The target is an acyl carrier protein from actinomycetes, a member of the family that carries growing acyl chains during biosynthesis. The site spans helices and loops, where aromatic and aliphatic side chains lie among charged groups and exposed backbone. The binder is a helical miniprotein of 94 residues.

Target sequence: MGLGVPSRDEVAQQFERLLSGAVGRDVVDRWAGRFFVEDVDVADPVVWRALGRLYGIDLLDGPGGEYLHGLDQVAEWLSELRAGDGRL

Starting binder sequence: SIKEYFKKQFEANGGDFKNLPKIVVKYPIDAAKELDPEEYDELIEKIRDAVKEILKSEGEEEEFEKNYEEIIALLKAVAKNYKKEQKELEEENQ

Predicted starting complex, target first:
Amino acid sequence: MGLGVPSRDEVAQQFERLLSGAVGRDVVDRWAGRFFVEDVDVADPVVWRALGRLYGIDLLDGPGGEYLHGLDQVAEWLSELRAGDGRL
Amino acid sequence: SIKEYFKKQFEANGGDFKNLPKIVVKYPIDAAKELDPEEYDELIEKIRDAVKEILKSEGEEEEFEKNYEEIIALLKAVAKNYKKEQKELEEENQ
Repeated sequence: MGLGVPSRDEVAQQFERLLSGAVGRDVVDRWAGRFFVEDVDVADPVVWRALGRLYGIDLLDGPGGEYLHGLDQVAEWLSELRAGDGRL
Repeated sequence: SIKEYFKKQFEANGGDFKNLPKIVVKYPIDAAKELDPEEYDELIEKIRDAVKEILKSEGEEEEFEKNYEEIIALLKAVAKNYKKEQKELEEENQ
């Protein structure tokens, strides 16, 4: 848990584990949240944006229990991360 | 409005103050690419006002101080990274 700044590959792995179901959203949320709480200096804006998308990935959209961001959205974000530009 | 959106999300997630920072921070992160620096500063100010109103209406005084300081620190981190991205864009144009 004492992570330094993650690489793009390390962040992509979190997206992949979410999509496969290998880890729960709460685990990924806590992992990503550490970089915000500890004010880690993330120089790569593509990585920063991706971490922000994972932070709060466990949030619900309403009382029906559906997630605010579904797995289709997660897959799109992974594709954007792998494209390697910060325009997303 | 931003306050109404945050309040709806807060309630949808159990009305638990632990979730408010996540709800609040995701909004400006997602909006960054669509806003210029002046618009972004205005958004951050609106978010701070909205957070203050929610904390006053939903929590007790002790919860207000703890949660407000945490959220303000997170908003500062988000704004710092926005400014780094703008500086990099300016350097590419030189």

Every structure and outcome here is a computational prediction, and nothing has been measured in a laboratory. Each trial mutates the working design, the best one so far, and is judged against it. Residues belong to the binder unless identified as the target's.

## Trial 1: Y5V and K22H

Together, Y5V and K22H are computed to be strongly unfavorable. K22, in helix 2, forms salt bridges with target D29 and D58 and lies against target Y55, G56 and L59, whereas Y5 makes no lasting contact. The variant cannot be placed reliably, so the cause is uncertain: a mostly neutral histidine may forfeit the charge pairing, or valine may disturb helix 1. The starting design is retained.

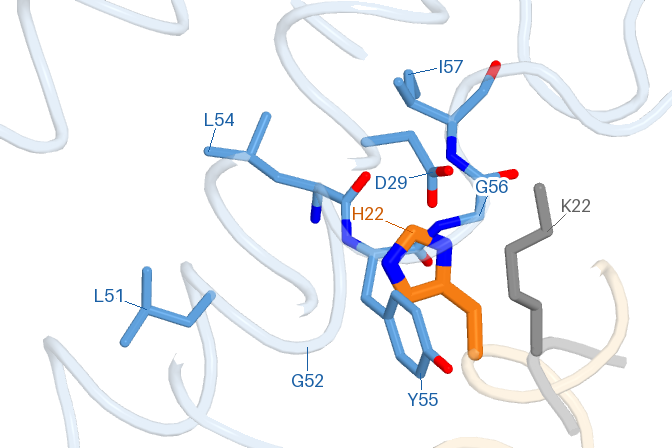
K22H, overlaid on the earlier pose near target D29, Y55 and G56, with the old side chain gray, the new one orange and target residues blue. The close-ups each come from a single predicted structure, whose polar contacts are dashed; a bond that most other predictions lack is treated as absent in the text.

## Trial 2: V78T and N81Y

The helix 4 mutations V78T and N81Y are computed to be neutral and are not kept. T78 rests against target W48, which valine only grazes. Y81 preserves asparagine's contact with that ring and adds a hydrogen bond to the backbone of target V42. These added contacts bring no evident benefit.

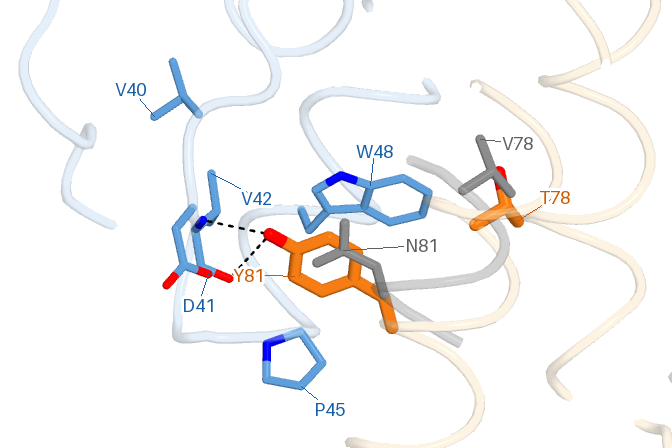
V78T and N81Y beside target V42, P45 and W48.

## Trial 3: Q9K and K26Y

Combining Q9K with K26Y is computed to be favorable, and both enter the working design. In helix 1, a marginal glutamine becomes a lysine that forms a salt bridge and a backbone hydrogen bond with target D61 and touches target L68. In helix 2, Y26 exchanges lysine's hydrogen bonds to the backbone of target G52, R53 and Y55 for packing against target H69 and W77. Charge pairing, aromatic packing or both could account for the gain.

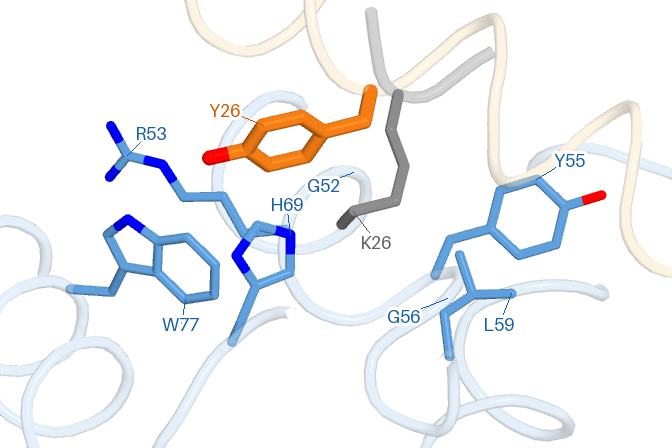
K26Y among target G52, R53, Y55, H69 and W77.

## Trial 4: A12N and N13L

A12N with N13L is computed to be strongly unfavorable, and the pair is discarded. N13 hydrogen-bonds to the backbone of target L60, which a leucine side chain cannot do, although it still meets target L59. N12 loosens alanine's contact with target G62, and K9 loses its hydrogen bond to target D61. Helix 1 appears to need a close polar fit to this loop.

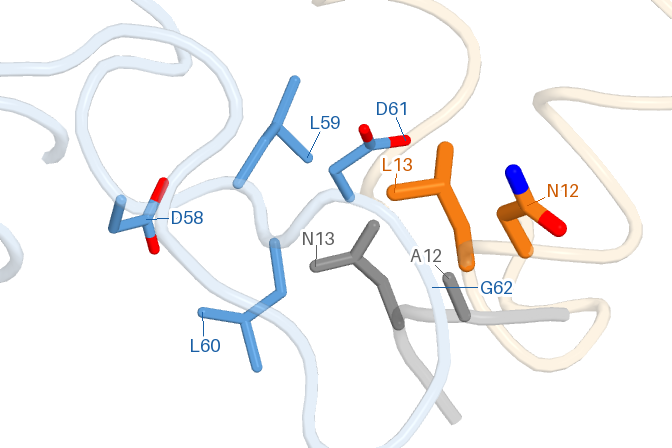
A12N and N13L along the target loop from D58 to G62.

## Trial 5: V25H and V78H

The double mutation V25H and V78H is computed to be favorable and is carried forward. H25 keeps valine's contact with target Y55, reaches target F36 and hydrogen-bonds to the backbone of target G52. H78 settles against target W48, which valine hardly reaches. Nearby, Y26 leaves target W77 and gains a bond to the backbone of target R53. Histidine's polar ring plausibly suits this mix of aromatics and backbone, though neither mutation can be credited separately.

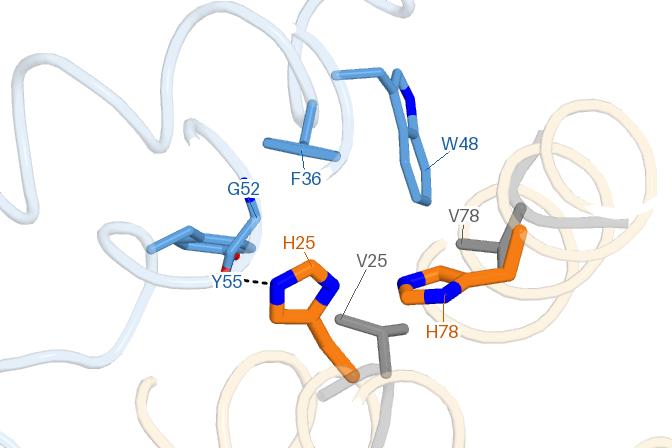
V25H and V78H with target F36, W48, G52 and Y55.

## Trial 6: H25T

On its own, H25T is computed to make little difference. Threonine still contacts target G52 and Y55 but lacks histidine's backbone hydrogen bond and its reach to target F36. Those interactions may be dispensable, or offset by new packing such as that of A77 on target W48. H25 stays.

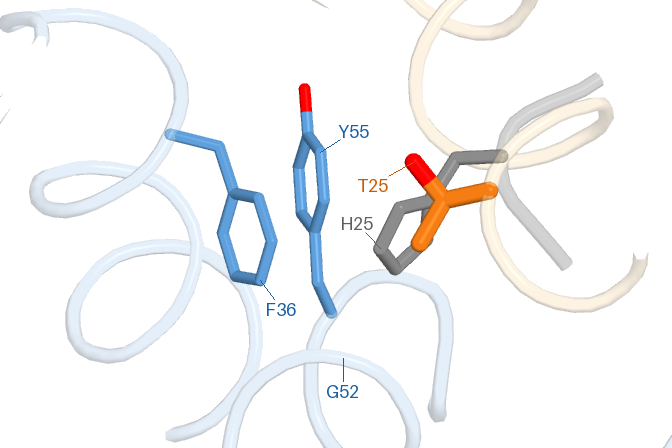
H25T next to target F36, G52 and Y55.

## Trial 7: I23T

I23T is computed to be strongly unfavorable and is rejected. Isoleucine, in helix 2, sits against target L59, while the smaller, more polar threonine scarcely reaches it. Contacts of N81 and E88 with target P45 also disappear. This single change suggests that a nonpolar partner for the target leucine matters, perhaps also for seating the binder as a whole.

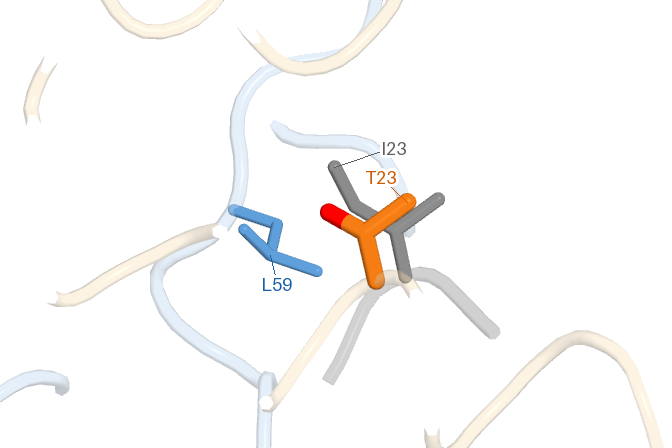
I23T facing target L59.

## Trial 8: L74V and E88L

The effect of L74V and E88L is computed to be negligible, leaving the working design unchanged. In helix 4, the shorter V74 draws back from target F36, and L88 lacks glutamate's contact with target P45. A73 and A77 now meet target V37 and F36, respectively, which may compensate.

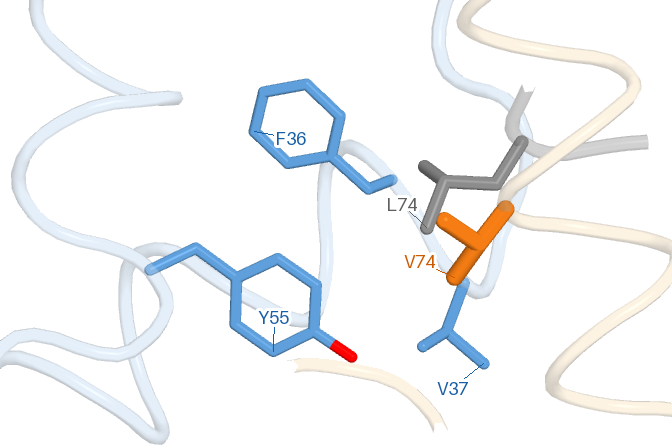
L74V near target F36, V37 and Y55.

## Trial 9: I23W and L74A

Pairing I23W with L74A is computed to be highly unfavorable, and neither is kept. The original side chains contact target L59 and F36, respectively, but the variant has no dependable modelled position. Tryptophan may be too bulky, alanine too small, or both.

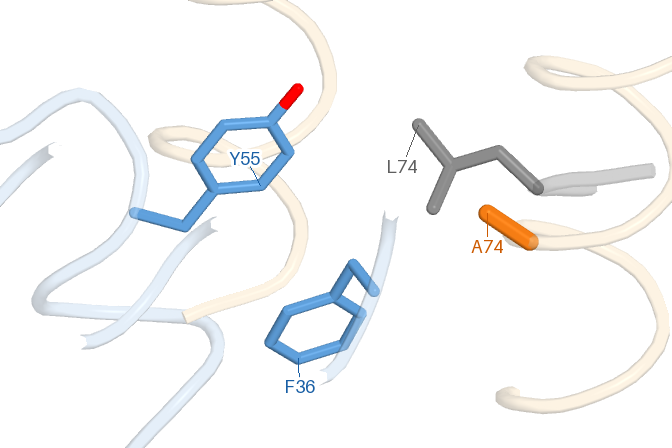
L74A, overlaid on the earlier pose beside target F36 and Y55.

## Trial 10: I29T and E88D

I29T and E88D are computed to be roughly neutral and are set aside. Position 29, in helix 2, trades packing against target G52 for a hydrogen bond from its own backbone to target R49. The shorter D88 only brushes target P45. Neither original contact seems essential.

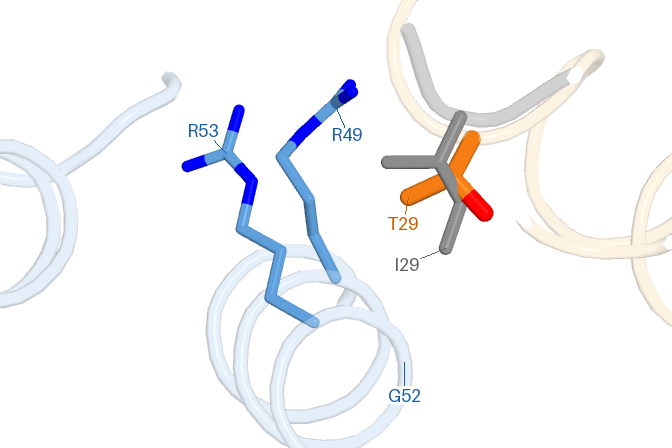
I29T with target R49, G52 and R53.

## Trial 11: N13D

The single mutation N13D is computed to be strongly unfavorable, so asparagine remains. Aspartate retains a hydrogen bond to the backbone of target L60 but loses contact with target L59, and the K9 bond to the backbone of target D61 breaks. A likely reason is that a negative charge fits poorly against a loop already bearing target D58 and D61.

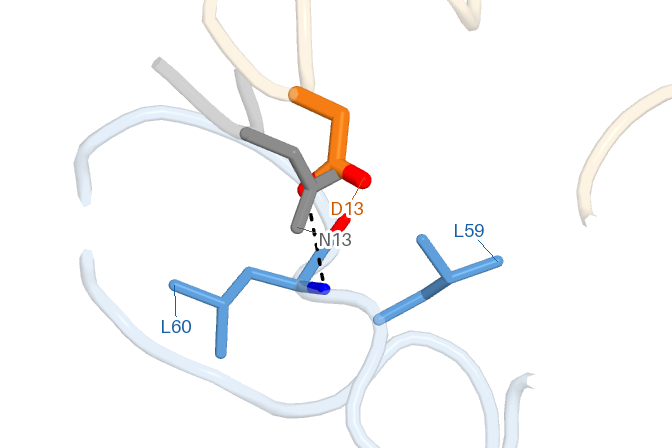
N13D beside target L59 and L60.

## Trial 12: A77Q and K80A

With A77Q and K80A, the design is computed to be about as good as before, and neither is adopted. Q77 extends from helix 4 to target F36 and D39 and hydrogen-bonds to the former's backbone, where alanine makes only glancing contacts. A80 gives up a faint contact with target D41. The contacts do not explain why the new bond yields no gain.

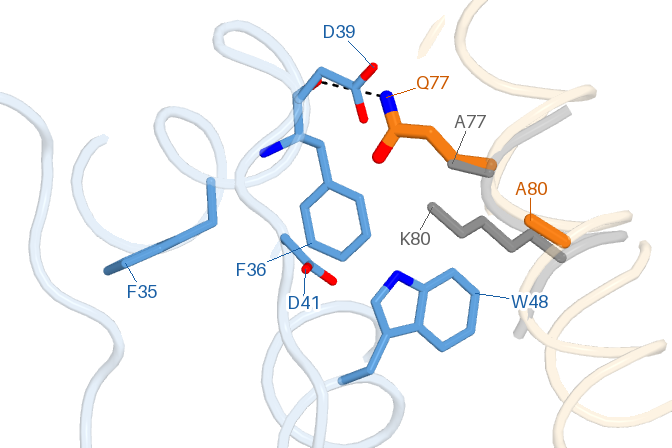
A77Q and K80A near target F36, D39, D41 and W48.

## Trial 13: E70Y

E70Y is computed to be favorable and joins the working design. Glutamate at this helix 4 position has no stable partner on the target. Tyrosine lies against target V37 and hydrogen-bonds to target Y55, while H25 exchanges its contact with target F36 for a bond to the backbone of target Y55. The gain belongs to this one mutation, probably because a ring tipped with a hydroxyl suits both a nonpolar and a polar neighbor.

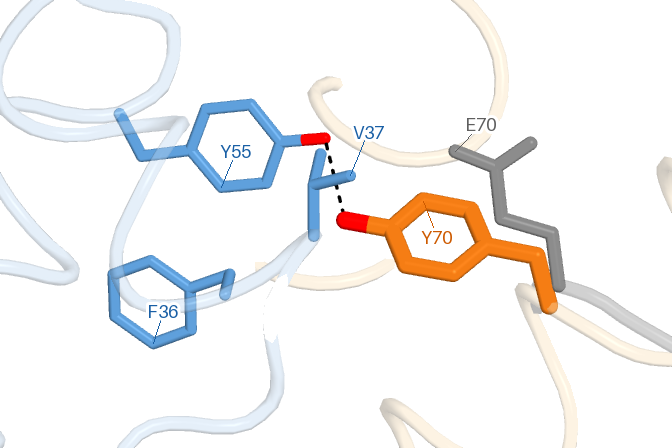
E70Y with target F36, V37 and Y55.

## Trial 14: A12Q and P21Y

A12Q and P21Y together are computed to be unfavorable and are dropped. Q12 keeps alanine's contact with target G62 and adds a backbone hydrogen bond, while Y21, like proline, only skims target Y55. However, K9 and H25 lose their bonds to the backbone of target D61 and Y55, respectively, which may outweigh the addition.

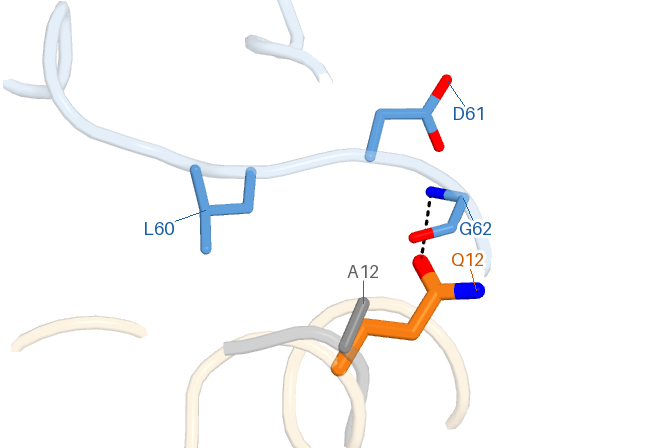
A12Q beside target L60, D61 and G62.

## Trial 15: A12R and L74A

The combination of A12R and L74A is computed to be strongly unfavorable and is not retained. Position 12 shifts from target G62 to the backbone of target D61, where K9 loses its hydrogen bond. A74 no longer reaches target F36. Arginine may displace a useful interaction, and alanine may remove more nonpolar surface than the valine tolerated earlier.

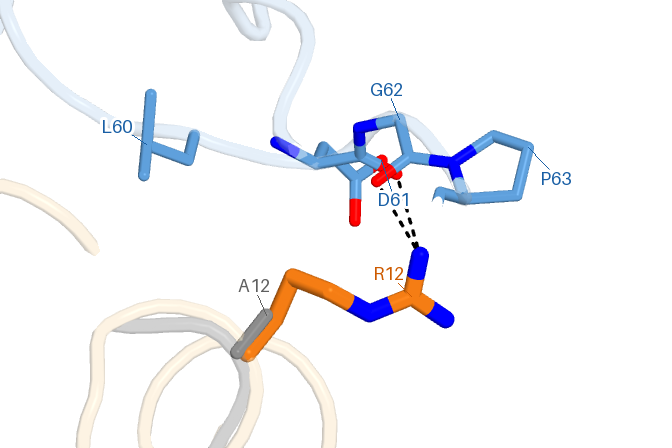
A12R along the target loop from L60 to P63.

## Trial 16: H25V and N81R

Introducing H25V with N81R is computed to be highly unfavorable, and the working design stands. V25 loses histidine's packing and backbone hydrogen bonds at target G52 and Y55. R81 stays on target W48 but leaves target P45 and bonds to the backbone of target V42, in place of K84. Because threonine at 25 and tyrosine at 81 are tolerated in earlier designs, the cost may lie in losing all steady contact at 25, in arginine's charge, or in both.

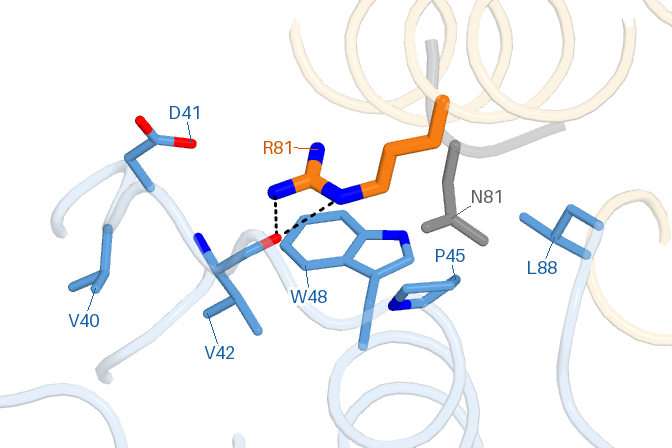
N81R among target D41, V42, P45 and W48.

## Trial 17: K22Q and E85D

K22Q and E85D are computed to be strongly unfavorable, and both are rejected. Q22 still lies against target Y55, G56 and L59 but lacks the salt bridges to target D29 and D58. In helix 4, D85 keeps glutamate's charge yet loses its salt bridge to target R49 and most of its contact with target P45. Lost ion pairs are a plausible cause, though the two mutations cannot be separated.

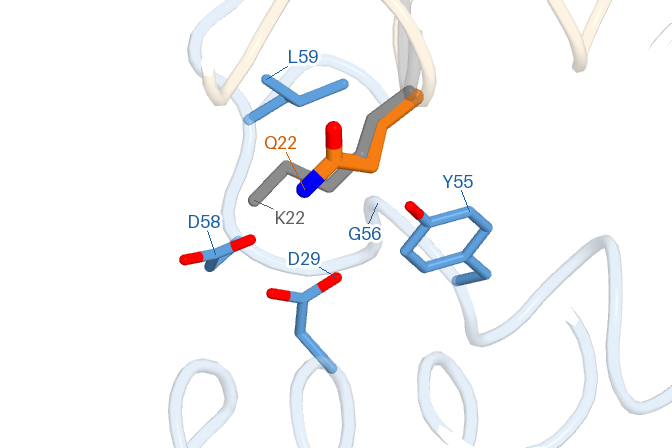
K22Q with target D29, Y55, G56, D58 and L59.

## The resulting design

The best design is the one from trial 13, carrying Q9K, V25H, K26Y, E70Y and V78H. It is computed to be far more favorable than the start, and its interface is predicted with confidence.

Final binder sequence: SIKEYFKKKFEANGGDFKNLPKIVHYYPIDAAKELDPEEYDELIEKIRDAVKEILKSEGEEEEFEKNYEYIIALLKAHAKNYKKEQKELEEENQ

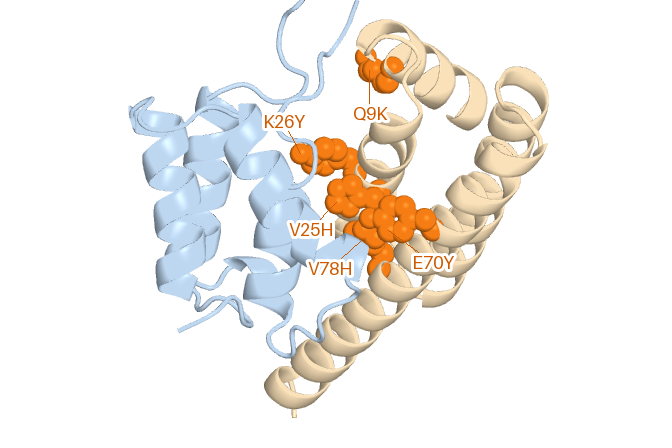
The whole final complex, with the target pale blue, the binder pale orange and side chains that differ from the start as orange spheres.

The predictions favor a close fit to the target loop from D58 to G62. The clearest preferences are a neutral amide at binder position 13 and a nonpolar side chain of isoleucine's size at 23. Paired mutations also point to lysines at 9 and 22, opposite the target's aspartates, and a small residue at 12.

Around the target's aromatic residues, the predictions favor rings that can both pack and hydrogen-bond. Y70 is supported on its own, and Y26, H25 and H78 as members of pairs, with threonine an acceptable substitute at 25. The changes to avoid are an acid at 13 and a small polar residue at 23. Less certainly, the predictions also discourage enlarging 12, neutralizing 22, trimming 74 to alanine and shortening the glutamate at 85 that reaches target R49.